# Antibody replacements against a TusA family sulfurtransferase

The surface covered by this antibody Fv ran across a group of strands and onto a neighbouring helix, mixing nonpolar side chains with acidic and basic ones. It belonged to a TusA family sulfurtransferase from the TACK group.

Target sequence: MDIEKLDVRGKMCPLPVAFTKRKLDAMASGQLLEVTGEGELEFDNVQRWVKNQGHEVVEASRSGGEFKVLVKKR

Starting design: VH: QVQLQQSGPELVRPGVSVKISCKGSGYTNLLYRMHWVKQSHAKSLEWIGVFRFYFNKINYNQKFKGRATMTVDKSSSTAYMELARLTSEDSAIYYCARQDLLTKGPPGMQYWGQGTSVTVSS VL: DIVLTQSPASLAVSLGQRATISCRASESLIYLDENELNWFQQKPGQPPKLLISAASKLASGVPARFIGSGSGTDFSLNIHPVEEDDTAMYFCQQYSNFRYTFGGGTKLEIK

A model of the two together, with the target as the first chain:
Amino acid sequence: MDIEKLDVRGKMCPLPVAFTKRKLDAMASGQLLEVTGEGELEFDNVQRWVKNQGHEVVEASRSGGEFKVLVKKR
Amino acid sequence: QVQLQQSGPELVRPGVSVKISCKGSGYTNLLYRMHWVKQSHAKSLEWIGVFRFYFNKINYNQKFKGRATMTVDKSSSTAYMELARLTSEDSAIYYCARQDLLTKGPPGMQYWGQGTSVTVSS
Amino acid sequence: DIVLTQSPASLAVSLGQRATISCRASESLIYLDENELNWFQQKPGQPPKLLISAASKLASGVPARFIGSGSGTDFSLNIHPVEEDDTAMYFCQQYSNFRYTFGGGTKLEIK
Repeated sequence: MDIEKLDVRGKMCPLPVAFTKRKLDAMASGQLLEVTGEGELEFDNVQRWVKNQGHEVVEASRSGGEFKVLVKKR
Repeated sequence: QVQLQQSGPELVRPGVSVKISCKGSGYTNLLYRMHWVKQSHAKSLEWIGVFRFYFNKINYNQKFKGRATMTVDKSSSTAYMELARLTSEDSAIYYCARQDLLTKGPPGMQYWGQGTSVTVSS
Repeated sequence: DIVLTQSPASLAVSLGQRATISCRASESLIYLDENELNWFQQKPGQPPKLLISAASKLASGVPARFIGSGSGTDFSLNIHPVEEDDTAMYFCQQYSNFRYTFGGGTKLEIK
């Protein structure tokens, strides 16, 4: 199973969500994207935006100030 | 269809450890979570912990942390839960439960093993 | 830890009537606009079976007569009409922050 990757560490609001949107817009329905970022606020923001757009948050994790979110494109 | 086969009943003395196995079938990807759940004779359910395969993360119920150890052998698709320093209060049925993350319908603990009875007696 | 309090501990309901089971959480279960609560059914001699997740979303193969509702701290499971096969234990479960707790259970009997 091929999983697309996006690294938005070092980017401040609203760039993590904006880059996530740009990446997902280029993907086909059902494809998986792993987003790596940092900060508790952006962890919630990315997940909230993803869910509000109808995508699915498949898994999520935080460690050491960084986060990963696995997203399934609608 | 996912099926979970647990190891057989255990009759043990206080103070020893027990290690319960849960062999899966039908899945080879890592997009699921494996839970362990205790059911006492009073029918109450207690969550022991979860193994989250994609990010390789484990969360334990604080009550069991330090006594319960969850491990996985990916080559055999078998999850394990070991419970140490058993007392009579640990006599219960122990379930493994699988939560598939990419499924039709809402995700949750959709698949359960048959249960493993553990009896701790002197 | 989030405590889930179920009531009643048991109830008996006539065939064809409504059964209502309550689950109250010690703190809000809302995360990112979703209520993190499951309902399970457990018949004698069987493992638990998932009925509902996210407070109100039916699991695959579960009849529409099982209705989950509520938000925040107060939740209910309604079964209407009740059928003979509904005799079981029912448990709520919260899954906030990858930590799980169960309610104490409710025994339903059909008169």

Every structure and outcome here was predicted by a model, and no binding was measured. Numbering is sequential along each chain; binder residues carry VH or VL, and unlabelled residues are the target's.

Initially, VH lay over the strands, with CDR-H1 at Met1 and Glu59, CDR-H2 across Ile3, Glu34, Leu70 and Glu59 to Ser61, and CDR-H3 at Val58. CDR-L1 of VL met the helix from Asp44 to Lys51. Each mutant was built on and compared with the current lead, at first the starting design.

## VH leucine 31 to phenylalanine, tyrosine 54 to glutamate and leucine 102 to aspartate

The result was a large predicted loss, and the mutant could not be placed reliably on the target. VH Leu31 had touched Met1, VH Leu102 had rested on Val58 and Lys72, and VH Tyr54 had covered Ile3 and Leu70 while hydrogen bonding to Glu34. New acids beside nonpolar residues and Glu34 were plausibly unfavourable.

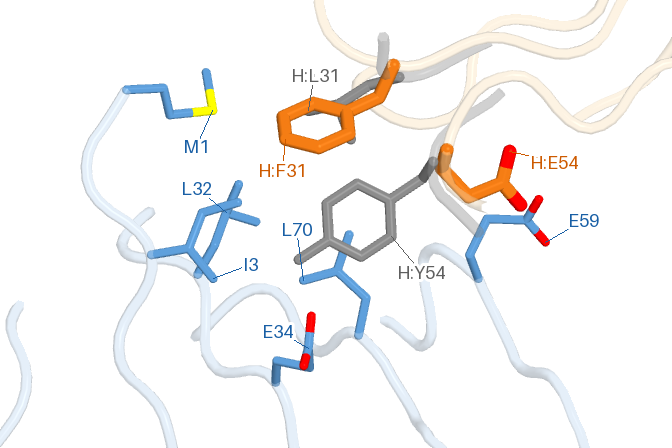
VH tyrosine 54 to glutamate and leucine 31 to phenylalanine, overlaid on the earlier pose near Met1, Glu34 and Leu70, with old side chains gray, new ones orange and target residues blue. In every panel, a dashed line is a polar contact in that particular model; the text goes by what most predictions agree on, which may be fewer bonds.

## VH tyrosine 54 to serine and phenylalanine 55 to methionine; VL leucine 32 to arginine

This mutant also suffered a large predicted loss and had no dependable pose. It removed two CDR-H2 rings, including VH Phe55, which had spanned Glu59, Ala60, Ser61 and Lys68. VL Leu32 had lain against Arg48, where another arginine might be repelled.

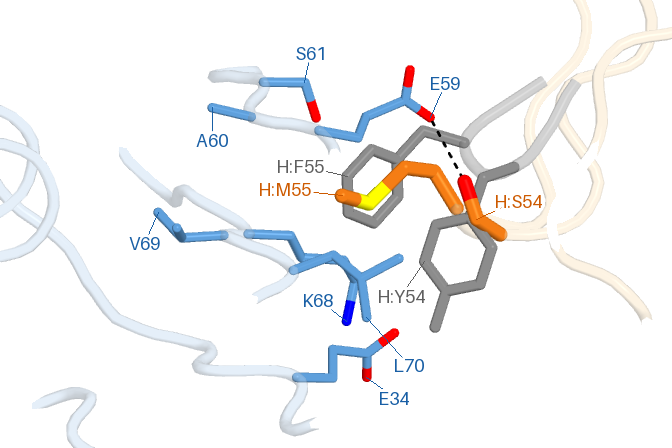
VH phenylalanine 55 to methionine and tyrosine 54 to serine, near Glu34, Lys68 and Leu70.

## VH arginine 52 to glutamate, lysine 57 to arginine, leucine 101 to lysine and leucine 102 to serine

A predicted loss followed. VH Arg52 had formed a salt bridge with Glu59 and a hydrogen bond to the Ala60 backbone; the glutamate bonded only to Ser61. In CDR-H3, VH Lys101 kept Val58 but lost Glu59, and VH Ser102 made no lasting contact. VH Arg57 gained bonds to Ser61 and Glu66, apparently too little compensation.

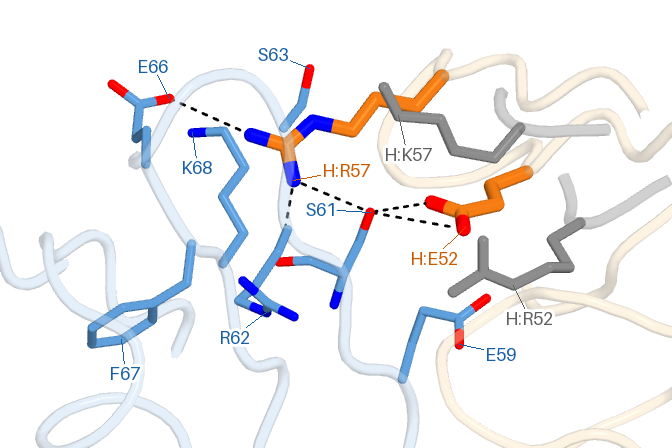
VH lysine 57 to arginine and arginine 52 to glutamate, near Glu59, Ser61 and Glu66.

## VH leucine 30 to asparagine; VL phenylalanine 98 to tyrosine

The pair gave a predicted gain and became the current lead. In CDR-L3, VL Phe98 had only grazed Glu59 and Ala60, whereas tyrosine hydrogen bonded to the Ala60 backbone. Its added hydroxyl was the likelier cause, since VH residue 30 had no stable contact either way, but neither replacement was tested alone.

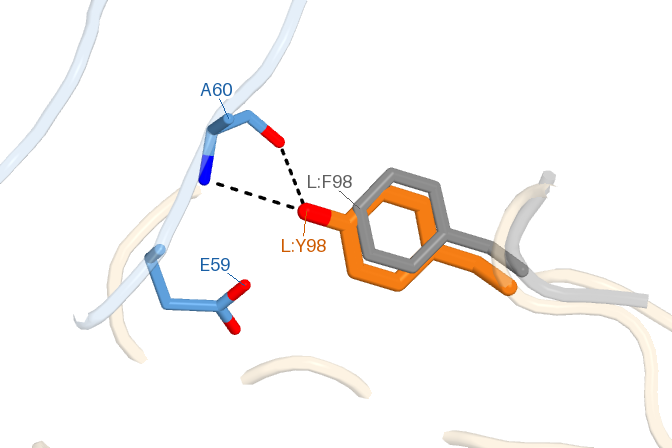
VL phenylalanine 98 to tyrosine, beside Glu59 and Ala60.

## VH asparagine 29 to glutamate and phenylalanine 55 to isoleucine

Here the model predicted a loss. VH Glu29 bonded to the backbone of Met1, which the asparagine had merely brushed. However, VH Ile55 retained only Ser61 from the phenylalanine's footprint, suggesting that a short, branched side chain could not cover the strands as the ring had.

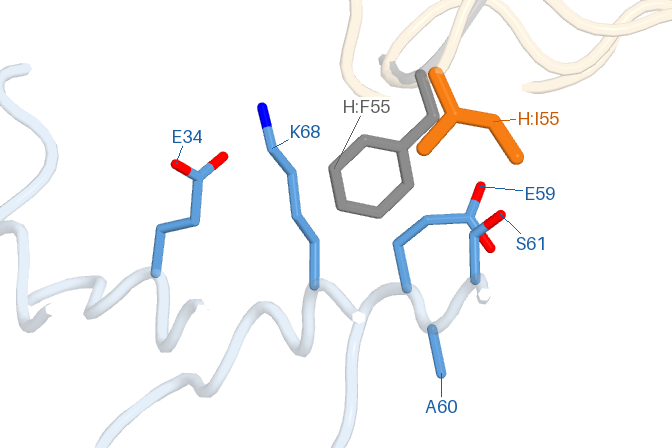
VH phenylalanine 55 to isoleucine, near Glu59, Ser61 and Lys68.

## VH phenylalanine 55 to tryptophan; VL leucine 32 to aspartate

The predicted loss was large. VH Trp55 kept the phenylalanine's partners, so the clearer disruption lay at the helix. VL Asp32 left Gln47 and Arg48 for a salt bridge with Lys51, and VL Tyr31 lost its hydrogen bonds to Asp44 and Gln47. The leucine may have helped seat this loop.

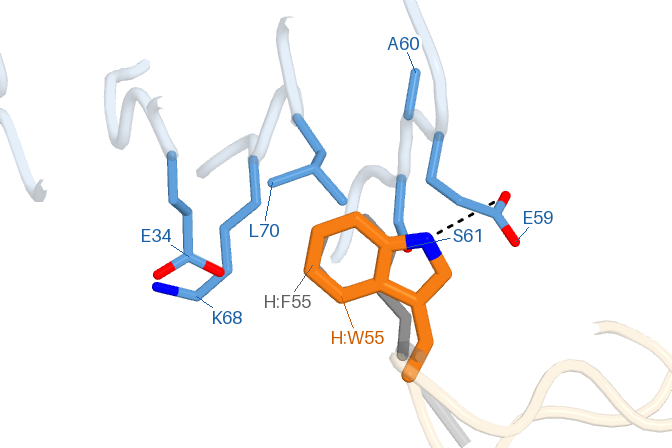
VH phenylalanine 55 to tryptophan, near Glu59, Ala60 and Lys68.

## VH arginine 33 to tryptophan and tyrosine 54 to phenylalanine; VL tyrosine 31 to tryptophan and tyrosine 98 to aspartate

Together these caused a large predicted loss. VH Trp33 hydrogen bonded to Glu59 in place of a salt bridge. Each replaced tyrosine forfeited its hydrogen bonding: VH Phe54 to Glu34, VL Trp31 to Asp44 and Gln47, and VL Asp98 to Ala60. The cost could not be assigned to any one site.

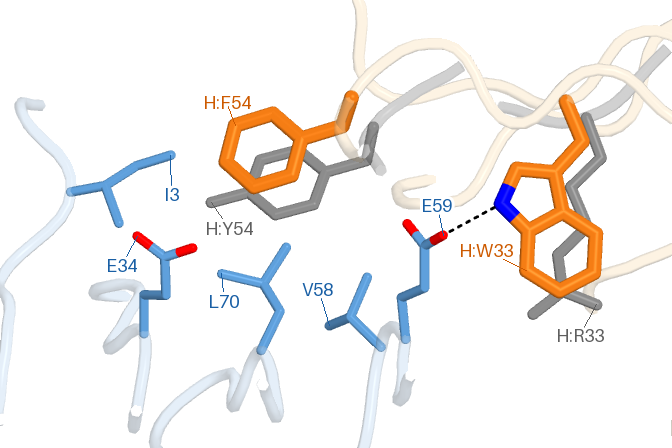
VH tyrosine 54 to phenylalanine and arginine 33 to tryptophan, near Glu34, Glu59 and Leu70.

## VH tyrosine 54 to tryptophan, lysine 57 to glutamate and leucine 101 to phenylalanine; VL tyrosine 31 to valine

Another large predicted loss resulted. VH Trp54 preserved the Glu34 bond but packed less widely, VH Glu57 gained a bond to Ser61, and VH Phe101 exchanged contact with Glu59 for a backbone bond to Lys72. VL Val31, short and nonpolar, lost the tyrosine's bonds to the helix, one plausible source of the cost.

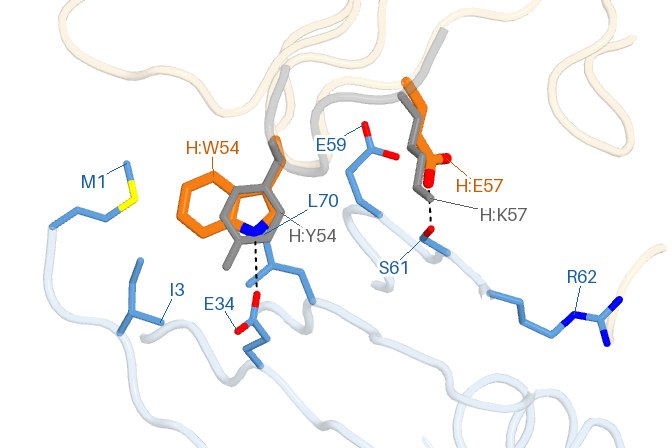
VH tyrosine 54 to tryptophan and lysine 57 to glutamate, near Ile3, Glu34 and Ser61.

## VH asparagine 29 to tyrosine, arginine 52 to tyrosine, tyrosine 54 to phenylalanine and lysine 57 to tyrosine

This mutant showed a predicted loss. VH Tyr57 spread over Ser61 to Ser63 and Lys68, while VH Tyr29 found no partner. VH Tyr52 lost the arginine's bonds to Glu59 and Ala60, and VH Phe54 lost the bond to Glu34. Extra packing seemed a poor substitute for those polar links.

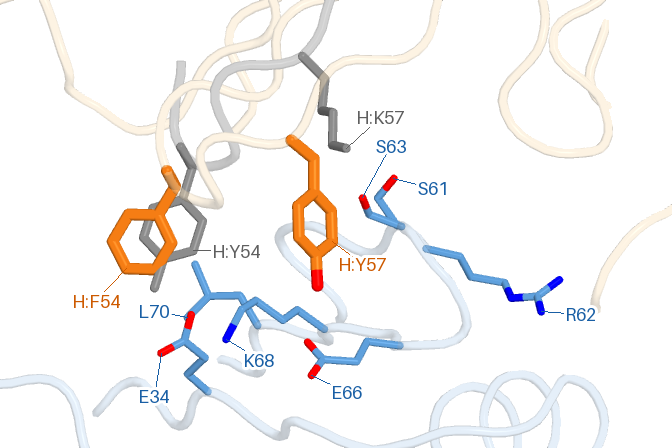
VH tyrosine 54 to phenylalanine and lysine 57 to tyrosine, near Glu34, Ser61 and Lys68.

## VH leucine 31 to valine, lysine 57 to glutamate and glutamine 99 to glutamate; VL glutamate 34 to aspartate

A predicted gain made this mutant the current lead. VH Glu57 hydrogen bonded to Ser61, which the lysine had scarcely reached, and VL Asp34 kept the salt bridge with Lys51. VH Val31 loosened its hold on Met1, and VH residue 99 still had no steady partner. These modest changes did not clearly explain the gain.

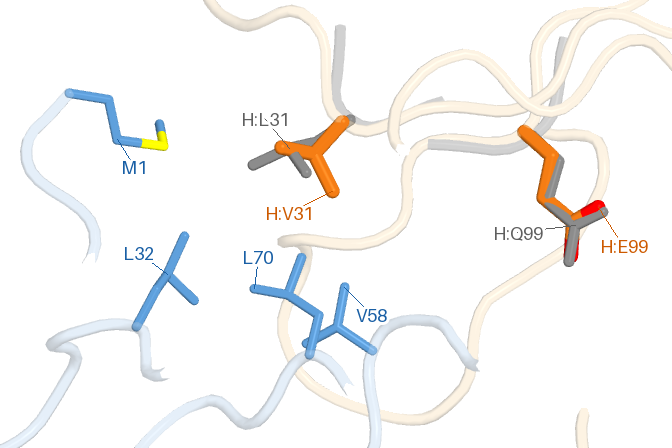
VH leucine 31 to valine and glutamine 99 to glutamate, with Met1, Val58 and Leu70.

## VH phenylalanine 55 to tyrosine; VL aspartate 34 to glutamine

The model returned a large predicted loss. VH Tyr55 kept the ring's contacts and added a bond to Glu34, although VH Tyr54 stopped packing there. Neutral VL Gln34 gave up the Lys51 salt bridge, and VL Leu32 also lost that lysine. The missing charge offered the simplest explanation.

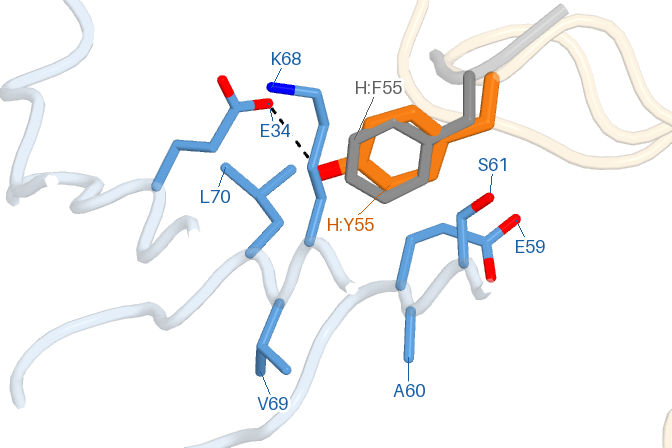
VH phenylalanine 55 to tyrosine, near Glu34, Glu59 and Lys68.

## VH tyrosine 32 to isoleucine, arginine 33 to leucine and proline 107 to lysine

These replacements brought a predicted gain and were carried forward as the current lead. In CDR-H3, VH Lys107 formed a salt bridge with Glu56, where proline had made no lasting contact. VH residue 32 stayed off the target, and VH Leu33 surrendered the arginine's salt bridge with Glu59. That bridge was thus dispensable here, perhaps because VH Arg52 still paired with the same acid.

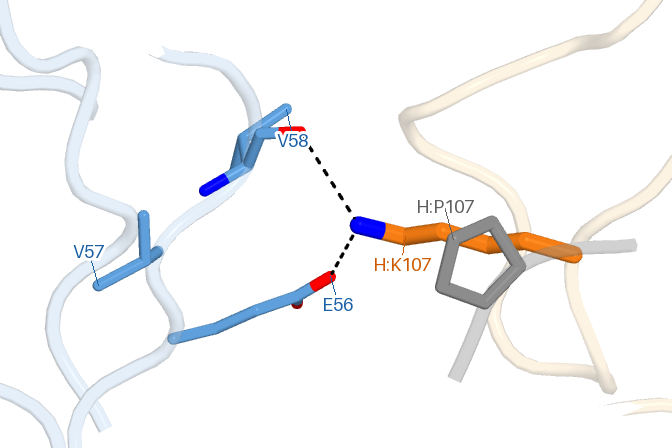
VH proline 107 to lysine, near Glu56, Val57 and Val58.

## VH tyrosine 54 to phenylalanine and phenylalanine 55 to asparagine; VL tyrosine 98 to leucine

The outcome was a predicted loss. VH Asn55 took over the Glu34 bond from VH residue 54 but abandoned the ring's packing. VL Leu98 touched only Ser61, and both it and VH Arg52 lacked the earlier bonds to the Ala60 backbone, probably weakening the grip on that strand.

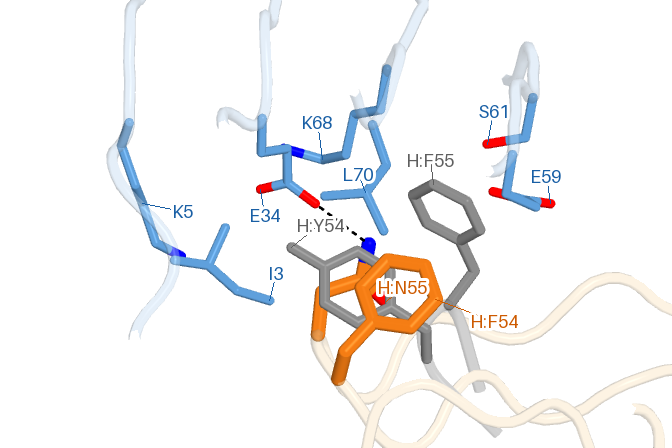
VH tyrosine 54 to phenylalanine and phenylalanine 55 to asparagine, near Glu34, Glu59 and Leu70.

## VH tyrosine 54 to histidine, leucine 101 to threonine and lysine 107 to aspartate

This combination incurred a large predicted loss. VH His54 still bonded to Glu34 but no longer reached Ile3, and VH Thr101 shifted from Glu59 to Val58. VH Asp107 put a negative charge beside Glu56, likely turning attraction into repulsion.

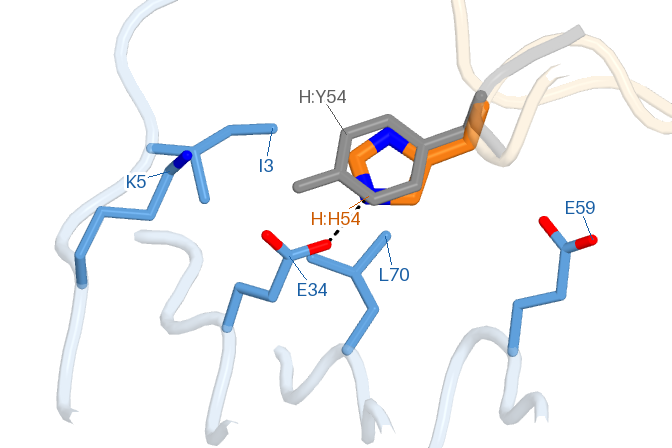
VH tyrosine 54 to histidine, near Ile3, Glu34 and Leu70.

## VH valine 31 to leucine; VL aspartate 34 to glutamate and tyrosine 98 to phenylalanine

Restoring these starting residues produced a predicted loss. VH Leu31 moved from Leu70 back to Met1, and VL Glu34 maintained the Lys51 bridge. VL Phe98 lay on Ala60 and Ser61 without the backbone hydrogen bond, again suggesting that the hydroxyl mattered.

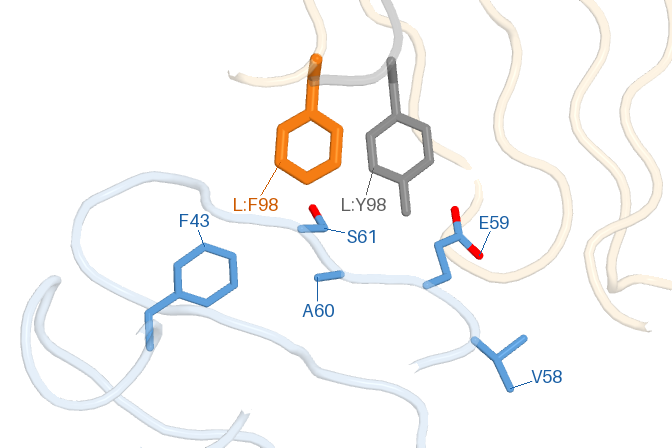
VL tyrosine 98 to phenylalanine, near Glu59, Ala60 and Ser61.

## VH arginine 52 to tyrosine and glutamate 57 to isoleucine

A large loss was predicted. VH Tyr52 lay against Glu59 and Ser61 without the arginine's salt bridge or backbone bond, and VH Ile57 traded the Ser61 bond for contact with Ser63. VL Tyr98 lost its Ala60 bond too. With VH Arg33 already gone, Glu59 had no salt bridge left, which may explain the severity.

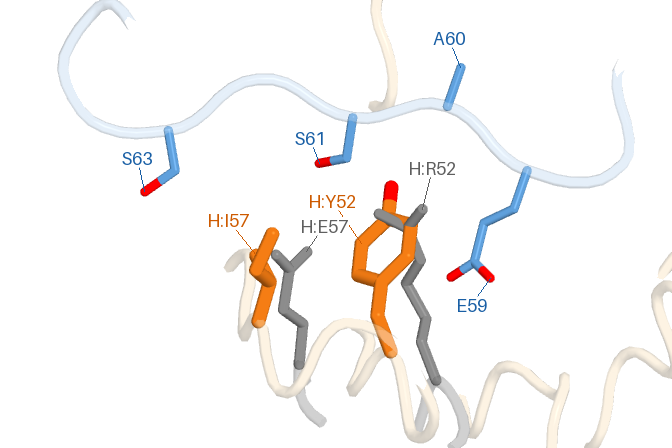
VH arginine 52 to tyrosine and glutamate 57 to isoleucine, near Glu59, Ala60 and Ser63.

## What the predictions favoured

The best design was the lead that introduced VH Lys107. It showed a large predicted gain over the start, with a confidently modelled interface.

Final design: VH: QVQLQQSGPELVRPGVSVKISCKGSGYTNNVILMHWVKQSHAKSLEWIGVFRFYFNEINYNQKFKGRATMTVDKSSSTAYMELARLTSEDSAIYYCAREDLLTKGPKGMQYWGQGTSVTVSS VL: DIVLTQSPASLAVSLGQRATISCRASESLIYLDDNELNWFQQKPGQPPKLLISAASKLASGVPARFIGSGSGTDFSLNIHPVEEDDTAMYFCQQYSNYRYTFGGGTKLEIK

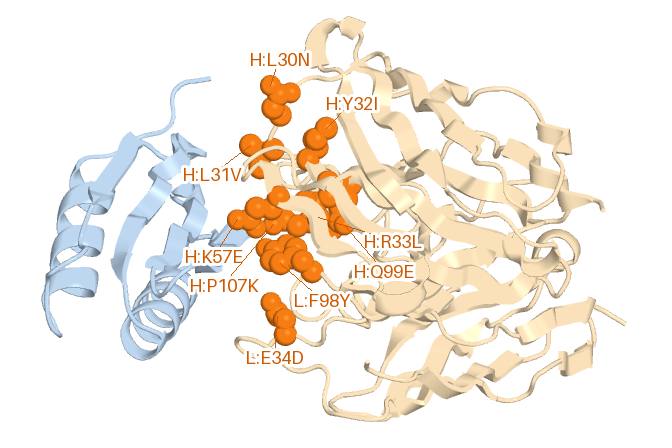
The final complex, with the target pale blue, the binder pale orange and side chains differing from the start as orange spheres.

Because replacements always came in groups, individual preferences remained inferences. On the strands, the predictions favoured VH Arg52 paired with Glu59, and both it and VL Tyr98 hydrogen bonding to the Ala60 backbone. They favoured tyrosine at VH 54, covering Ile3 and Leu70 while bonding to Glu34, beside phenylalanine at VH 55. Leucines at VH 101 and 102 supplied packing, VH Glu57 met Ser61, and a positive charge at VH 107 complemented Glu56.

At the helix, the predictions favoured VL Tyr31 bonding to Gln47, VL Leu32 against Gln47 and Arg48, and acids at VL 33 and 34 facing Arg48 and Lys51. They argued against placing acids beside the target's glutamates, neutralising the partner of Lys51, resizing the CDR-H2 rings, or trading the bonds to Glu59 and Ala60 for packing alone.